Student: What surface does this minibinder cover on its target, the flagellar assembly factor FliW from Paenibacillaceae?

The target sequence is MGESTISNQIIKSDLYGDIIVEDHQVFHFAQGIVGFSHLKQFALLPDEDTELFVLQSFSEDISLLLVPAALSENNISFHIDESTVEQLGVKHEDELAIFYLLRFIDNSPYINLRAPILVVSTTQKGCQYVVSDDSLSLREPLVLKGERDVSLET

The starting binder is MLKYLEDLEEGMRFVSRMFDVPILSPEERAELRERLLEKRRALEERQGGATERQERVAEDGVDDEQ

This is the structural model for those sequences.
């Protein structure tokens, strides 16, 4: 199947319409994502209205909104096990991009700190990693970097 | 066998790493929140089930849609 040789693909999304996907935006998720282990190929696309990203499945109409970790005031530290390191092909921590899934509950945005999405652009692989620290919230209120007014207004 | 990432001292825990994301001004943050509010209903209606499934499976480890 020559998926590695295809430059531009089109995904039809009820939410976003027809999306042109460039080769560098395609990521292989060998183990799928949590709850959707069968979905192996996703596009990681910038959201046109915001500084967020969309993780869009090629095979089903599933679109997940992602907050790049640099935009979040609340962040996590975690260790990645050896099998995940090998699956991602990551050699150094600076190759890894971390995103948090966003959802709305009662019209307020929350992020999932417990199961971040990890991608490596150099290998074009990704995964969703469930962090072993059970204290991390699945529903952390979104606080954008800088919004917690530690203030300079003193 | 765990690699470089596990053996790092405090830095072995991944602190966020990013694609080139701009640092947002206070006005840009407020605009981002306004845009999120504008699209929230569509996201809740279209993706609410998927995100609930995500949280349930992540917490319990059980995929009950099979």
């Amino acid at each position: 199947m020559g998926e590695s040789t295809i430059s531009n693909q089109i995904i039809k999304s009820d939410l976003y319409g027809d999306i042109i996907v460039e080769d560098h935006q395609v990521f292989h998720f060998a183990q799928g994502i949590v709850g959707f282990s069968h979905l192996k190929q996703f596009a990681l696309l910038p959201d046109e209205d915001t500084e967020l990203f969309v993780l869009q499945s090629f095979s089903e109409d599933i679109s997940l909104l992602l907050v790049p970790a640099a935009l979040s005031e609340n962040n996590i530290s975690f260790h990645i096990d050896e099998s995940t390191v090998e699956q991602l092909g990551v050699k150094h921590e600076d190759e890894l991009a971390i995103f948090y899934l966003l959802r709305f509950i009662d019209n307020s945005p929350y992020i999932n700190l417990r199961a971040p999405i990890l991608v490596v652009s150099t290998t074009q692989k990704g995964c969703q990693y469930v962090v072993s620290d059970d204290s991390l919230s699945l529903r952390e209120p979104l606080v954008l970097k800088g919004e917690r007014d530690v203030s300079l207004e003193t | 066998m765990l690699k470089y990432l596990e053996d790092l001292e405090e830095g072995m825990r991944f602190v966020s790493r990013m694609f080139d994301v701009p640092i947002l001004s206070p006005e840009e943050r407020a605009e981002l929140r306004e845009r999120l509010l504008e699209k929230r209903r569509a996201l809740e209606e279209r993706q609410g089930g998927a995100t609930e499934r995500q949280e349930r499976v992540a917490e319990d480890g059980v995929d009950d849609e099979q």

Tutor: A broad stretch of strands and loops, with hydrophobic patches among charged residues. The binder's first helix lies on target F78, L96 and F99. Its long second helix runs past target L52, F104 and R103 to V34. Every structure and binding effect we discuss is a computational prediction, not a measurement.

Student: Let's call the best design so far the parent sequence, and compare each variant with it. Would V21L+V57N make a stronger or weaker binder?

Tutor: Far weaker, by prediction. V21, in a binder loop, rests on target P68 and L71, and second-helix V57 on target V34 and G35. Leucine may crowd one site, or polar asparagine may suit the other poorly, but the variant cannot be placed reliably enough to tell.

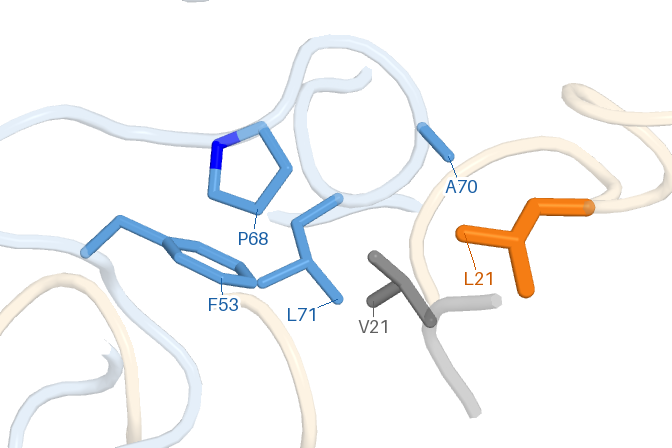
V21L overlaid on the parent's pose, with the old side chain gray, the new one orange, and target F53, P68, A70 and L71 blue. These views use one predicted model apiece and draw its polar contacts as dashes; a bond that most other predictions lack is treated as absent in the text.

Student: If I dropped F14R+A58L, would I miss a better binder?

Tutor: Yes, it is predicted to bind better and becomes the parent sequence. First-helix position 14 trades hydrophobic contacts and a backbone bond with target F78 for contact with target D94 and a hydrogen bond to the L96 backbone. In the second helix, L58 settles against target V34, V130 and L138, a greasy patch alanine hardly reaches. The binder also shifts, so neither change takes sole credit.

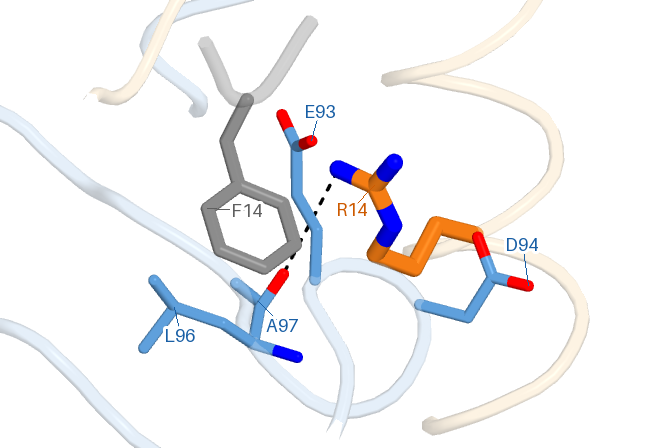
F14R near target E93, D94, L96 and A97, with the old binder overlaid on the new pose.

Student: If the binder carried R40A+Q47Y, would binding get stronger?

Tutor: Yes, in the model, and both second-helix changes carry forward. A40 still touches target F104 and N107, though without arginine's hydrogen bond. Position 47 gives up a bond to the target's L102 backbone and lays its new ring on target V54, S63, L64 and L65, plausibly burying more surface.

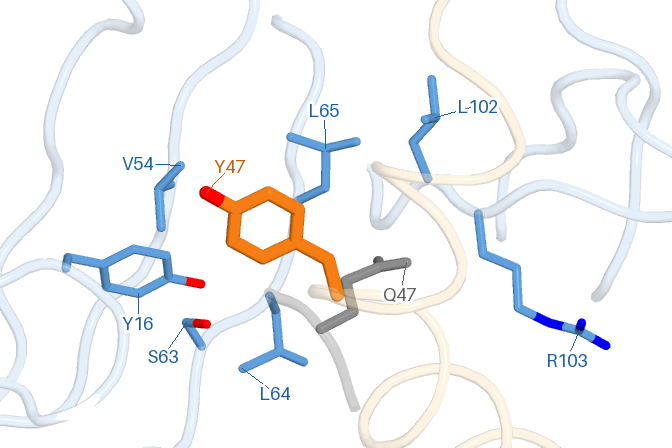
Q47Y among target V54, S63, L64, L65, L102 and R103.

Student: Give me a call on E52D+D64L: keep, cut, or indifferent?

Tutor: Cut; predicted binding worsens. Second-helix D52 gains salt bridges with target R103 and R139, while leucine in the binder's tail finds no lasting partner. Elsewhere, binder K39 loses its bridge to target D49, and binder Y47 and A50 leave target L64. Those losses may outweigh the new pairings.

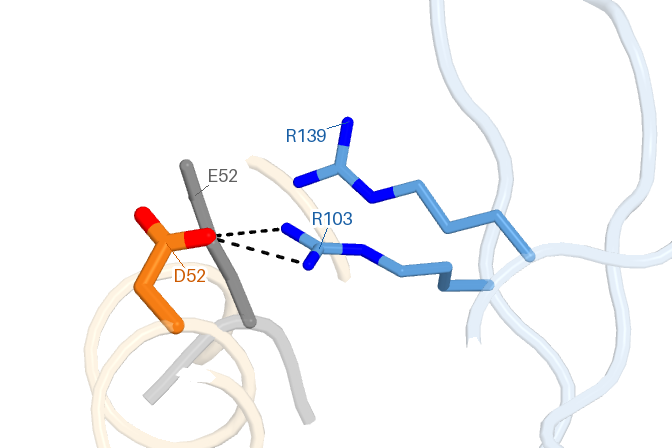
E52D beside target R103 and R139.

Student: Should I expect E6F+Y47L to leave binding intact, or change it?

Tutor: Expect a change for the worse. Loop position 6, previously free, now meets target A69, I76, F78 and I98. However, L47 lacks tyrosine's reach to target V54, and binder R14 loses its bond to target L96. The ring at 47 may matter, though the pair doesn't isolate it.

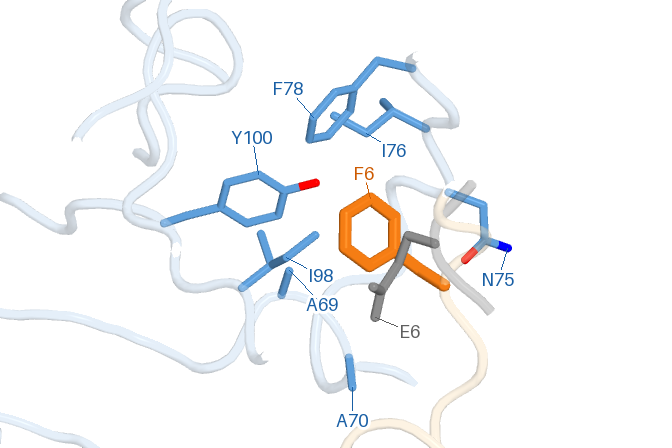
E6F among target A69, I76, F78 and I98.

Student: Would you call G48D+T51W stronger or weaker?

Tutor: Much weaker, as modelled. In the second helix, D48 pairs with target R103, and W51 adds target L102 and N112 to threonine's contacts. Yet binder L43 comes off target F104, and binder E44 loses its bond to that residue's backbone. Perhaps the added bulk displaces the neighbouring turn.

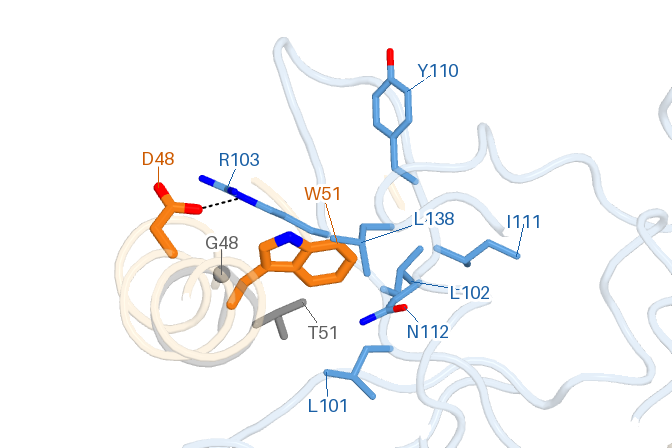
G48D+T51W near target L101, L102, R103 and N112.

Student: I'm tempted to drop Y4F+R33M. Would I miss a better binder?

Tutor: No, computed binding is about the same, so the parent sequence stays. In the binder's short strand, F4 still touches target I98 and gains a backbone bond with target F78. Second-helix position 33 swaps a salt bridge with target E147 and a hydrogen bond for nonpolar contact with target P109, L142 and L144, possibly an even trade.

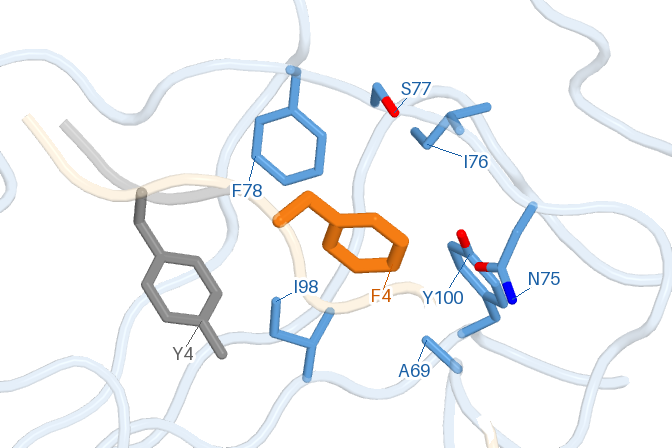
Y4F near target F78 and I98, with the old binder overlaid on the new pose.

Student: Would E44I+R53K strengthen binding?

Tutor: No, it is predicted to weaken sharply. Second-helix E44 forms a salt bridge with target R103 and a hydrogen bond to the target's F104 backbone, and isoleucine's side chain can do neither. Further along, K53 preserves arginine's bond to target G35. That makes position 44 the likelier cause.

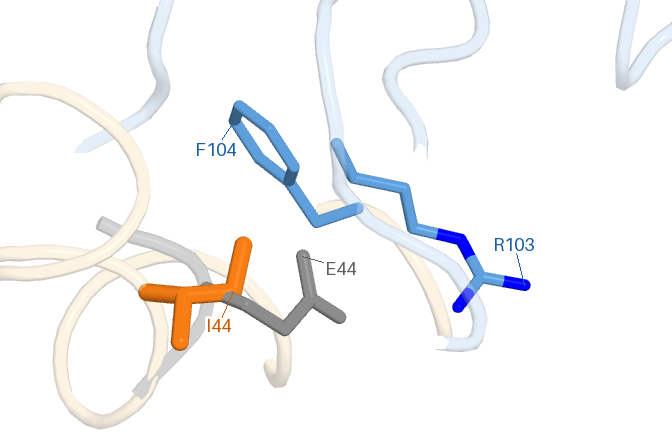
E44I beside target R103 and F104.

Student: Keep, cut, or indifferent on R17H+Q54W?

Tutor: Cut; modelled binding is far worse, with no dependable structure to inspect. In the parent sequence, first-helix R17 only grazes target D94, whereas second-helix Q54 hydrogen-bonds to target Q128 and the V34 backbone. A bulky tryptophan probably cannot reproduce that amide's fit.

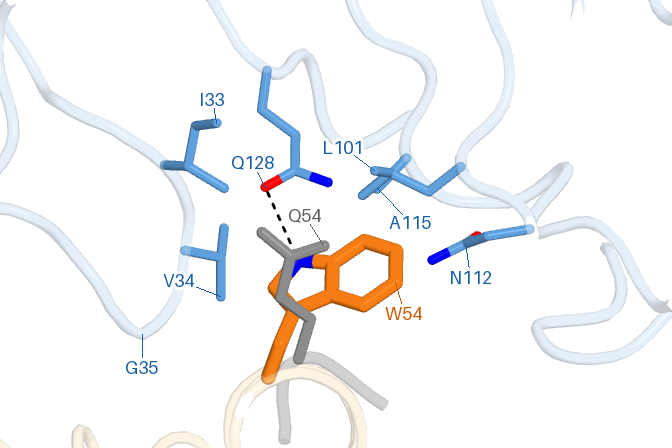
Q54W near target V34, L101 and Q128.

Student: Does Y4F+L43H leave binding intact, or change it?

Tutor: It changes the prediction for the better, giving a new parent sequence. Second-helix position 43 leaves target F104, keeps L65, and adds L15, Y16, S63 and L64, a partly polar patch that may suit histidine. Binder F4 has no stable contact here. Since Y4F also appears in the earlier neutral pair, L43H looks more influential, although the whole binder shifts too.

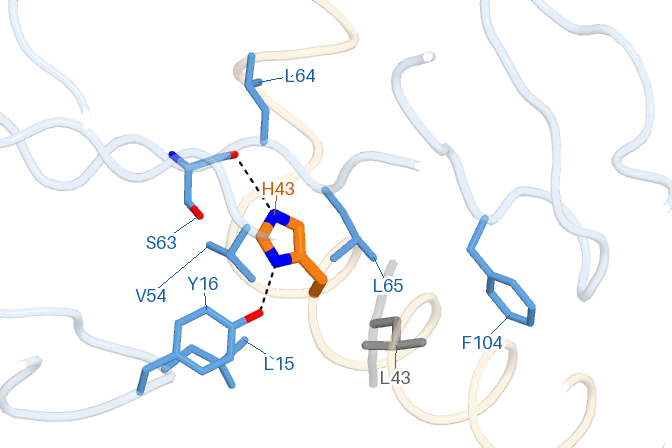
L43H among target L15, Y16, S63, L64, L65 and F104.

Student: Is the binder stronger or weaker with P22S+R53K?

Tutor: Neither; predicted binding is comparable despite some repositioning. Loop position 22 leaves target E51 and just brushes target K145. K53 again holds the target's G35 backbone and F36, supporting the suspicion that E44I is the costly half of E44I+R53K.

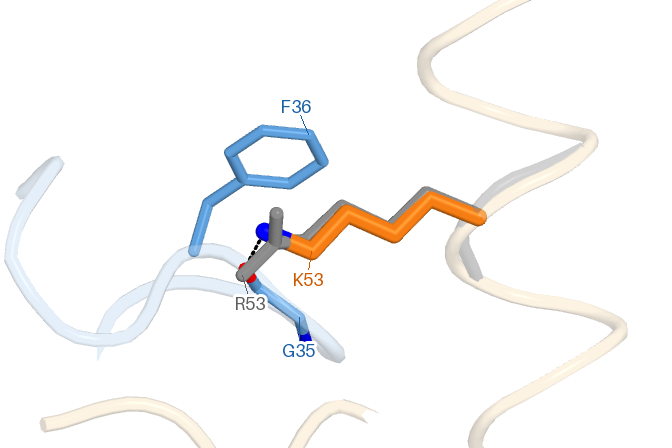
R53K beside target G35 and F36.

Student: Would skipping L36F+K39I mean missing a better binder?

Tutor: Yes, computed binding improves, and both changes join the parent sequence. In the second helix, binder F36 keeps target L52 and L142 and extends to T50, L102 and L144. I39 gives up lysine's contacts, including a salt bridge with target D47, to lean on target L52. Together they may fill this largely hydrophobic patch better, though the binder also resettles.

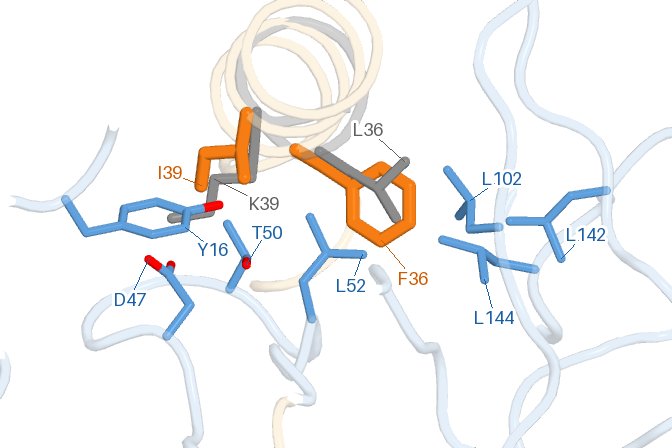
L36F+K39I among target D47, T50, L52, L102, L142 and L144.

Student: With F4L+R35K, would binding get stronger?

Tutor: No, it is expected to stay about the same. In the current parent sequence, F4 touches target E93, L96 and I98 and pairs its backbone with target F78. Leucine keeps that pairing and similar hydrophobic company. Second-helix K35 retains the salt bridge with target D49, so both changes conserve the chemistry.

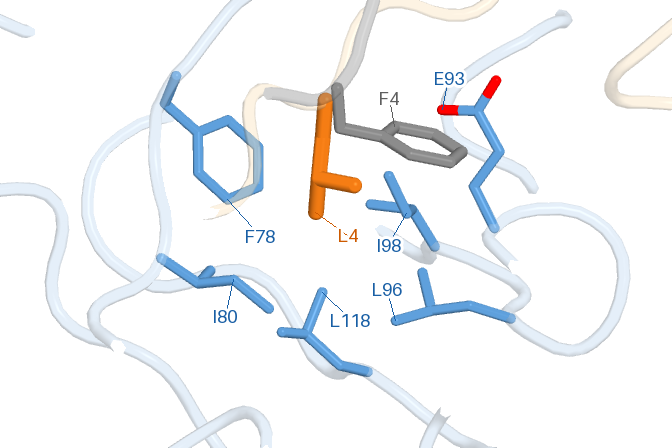
F4L among target F78, I80, L96, I98 and L118.

Student: What's your call on L2T+D64I?

Tutor: Indifferent; modelled binding is flat. Strand position 2 bonds to target I80 through its backbone, which threonine supplies as well as leucine. Binder position 64 has no settled partner either way.

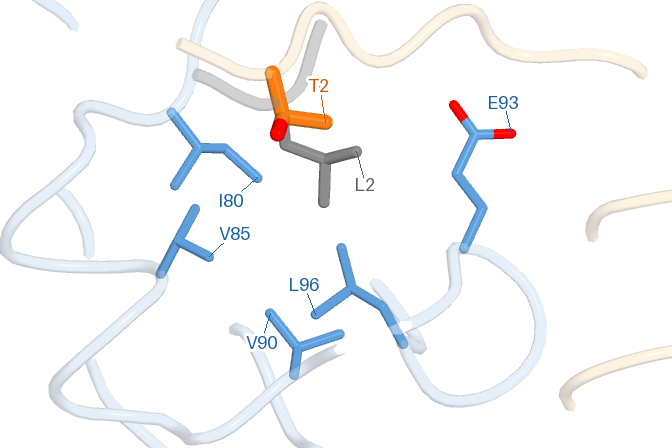
L2T near target I80, V85, V90 and L96.

Student: Should I expect K3Y+V21Y to alter binding?

Tutor: Yes, for the worse, by prediction. Y3 in the strand keeps target H79 and adds a hydrogen bond to target S77. Loop position 21 moves from target P46 to E51 and F53. These contacts don't explain the decline.

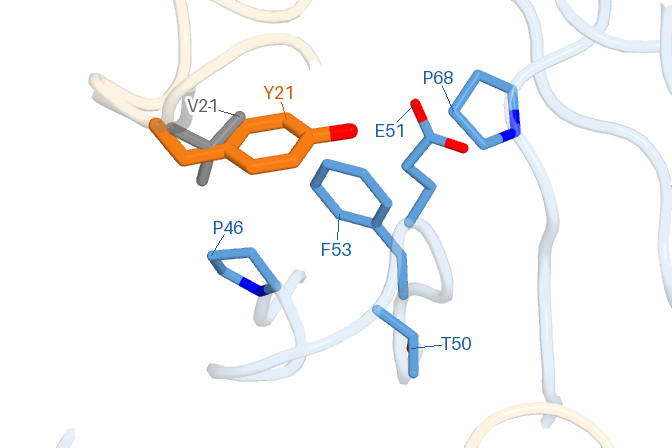
V21Y near target P46, E51 and F53.

Student: Stronger or weaker with L5K+R29Y?

Tutor: Weaker, in the model. R29, early in the second helix, bridges to target E51, touches L144 and bonds to the K145 backbone. Tyrosine merely rests on target E51. Loop position 5 also loses target S77. The missing charge pair is a plausible cause, but either change could contribute.

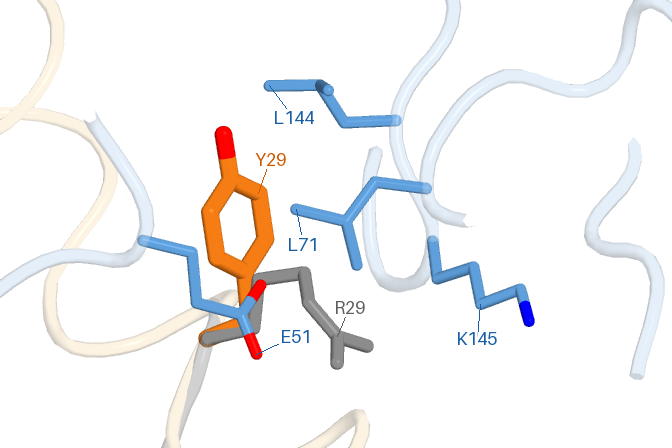
R29Y near target E51, L144 and K145.

Student: Suppose I drop K3S+L24H. Do I lose a better binder?

Tutor: No, it is predicted to bind about equally. The small S3 only skims target H79. Binder H24, in the loop, gains a hydrogen bond to target E51 while binder R29 loses its bridge to that same glutamate, so the effects may cancel.

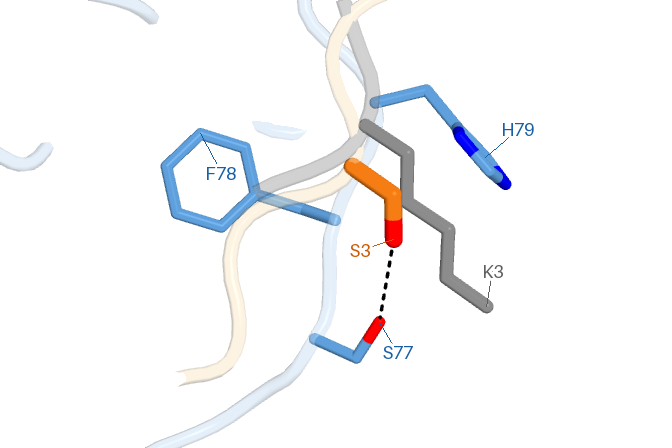
K3S beside target S77, F78 and H79.

Student: Would carrying F19L+Q54F tighten binding?

Tutor: No, computed binding weakens instead. First-helix F19 sits among target F27, L44, F53 and F99, and the smaller leucine no longer reaches F99. Binder F54 stays against target V34 and Q128 but forfeits glutamine's hydrogen bonds. Either loss could matter.

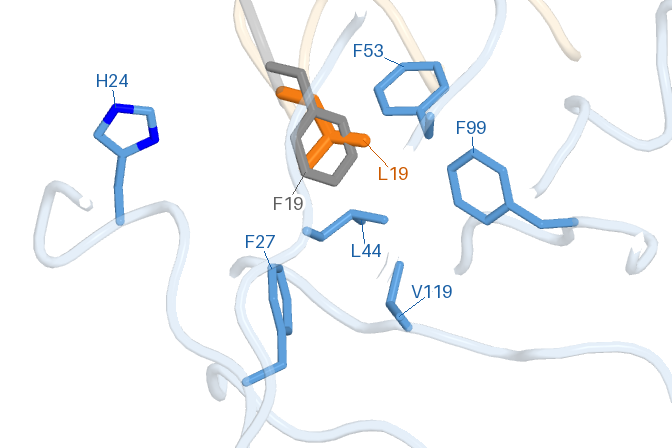
F19L among target F27, L44, F53 and F99.

Student: And M18Y+R53W: keep, cut, or indifferent?

Tutor: Cut; predicted binding declines. First-helix M18 nestles against target E95, L96, A97 and S121, whereas tyrosine finds no lasting hold. Binder W53 retains the bond to target G35 and contact with target F36. I suspect a rigid ring at 18 fits less well than flexible methionine.

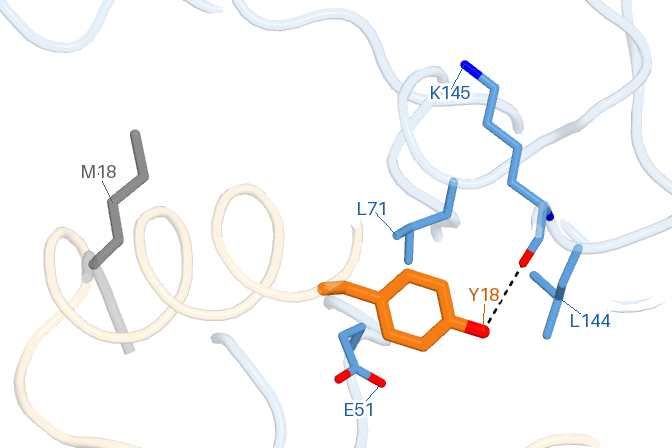
M18Y with target E51, L71, L144 and K145, the old binder overlaid on the new pose.

Student: Which design comes out best overall?

Tutor: The one carrying Y4F+F14R+L36F+K39I+R40A+L43H+Q47Y+A58L. It is predicted to bind far better than the start, with a confidently modelled interface.

Its sequence is MLKFLEDLEEGMRRVSRMFDVPILSPEERAELRERFLEIARAHEERYGGATERQERVLEDGVDDEQ

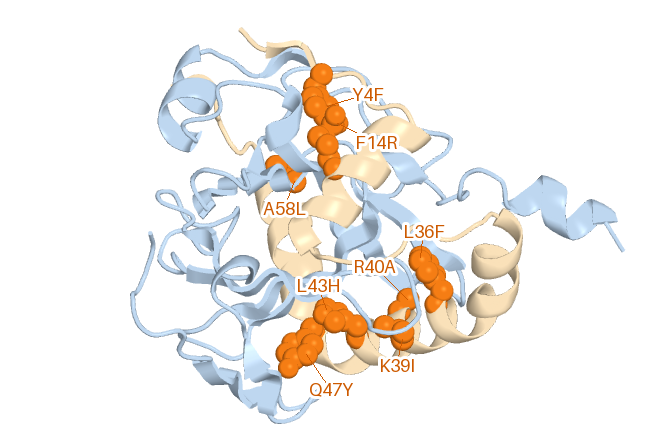
The final complex, with the target pale blue, the binder pale orange, and side chains that differ from the start as orange spheres.

Student: So what does this target want from a binder?

Tutor: Because the changes come in pairs, individual preferences are inferences. The predictions favor a short binder strand pairing its backbone with target F78 and I80, with phenylalanine or leucine at position 4. They also favor fitted hydrophobic side chains: M18 by target A97, F19 by target F99, F36 and I39 around target L52, and L58 by target V130. Near target S63 and L65, they favor rings that can hydrogen-bond, the binder's H43 and Y47.

The polar anchors worth preserving appear to be binder R29 with target E51, binder E44 with target R103 and F104, and binder Q54 with target V34 and Q128. Binder position 2 accepts threonine, and 35 and 53 accept lysine. The predictions argue against replacing those anchors with greasy or aromatic side chains, and warn against extra bulk at binder positions 18, 21, 48 and 51, even where it adds contacts.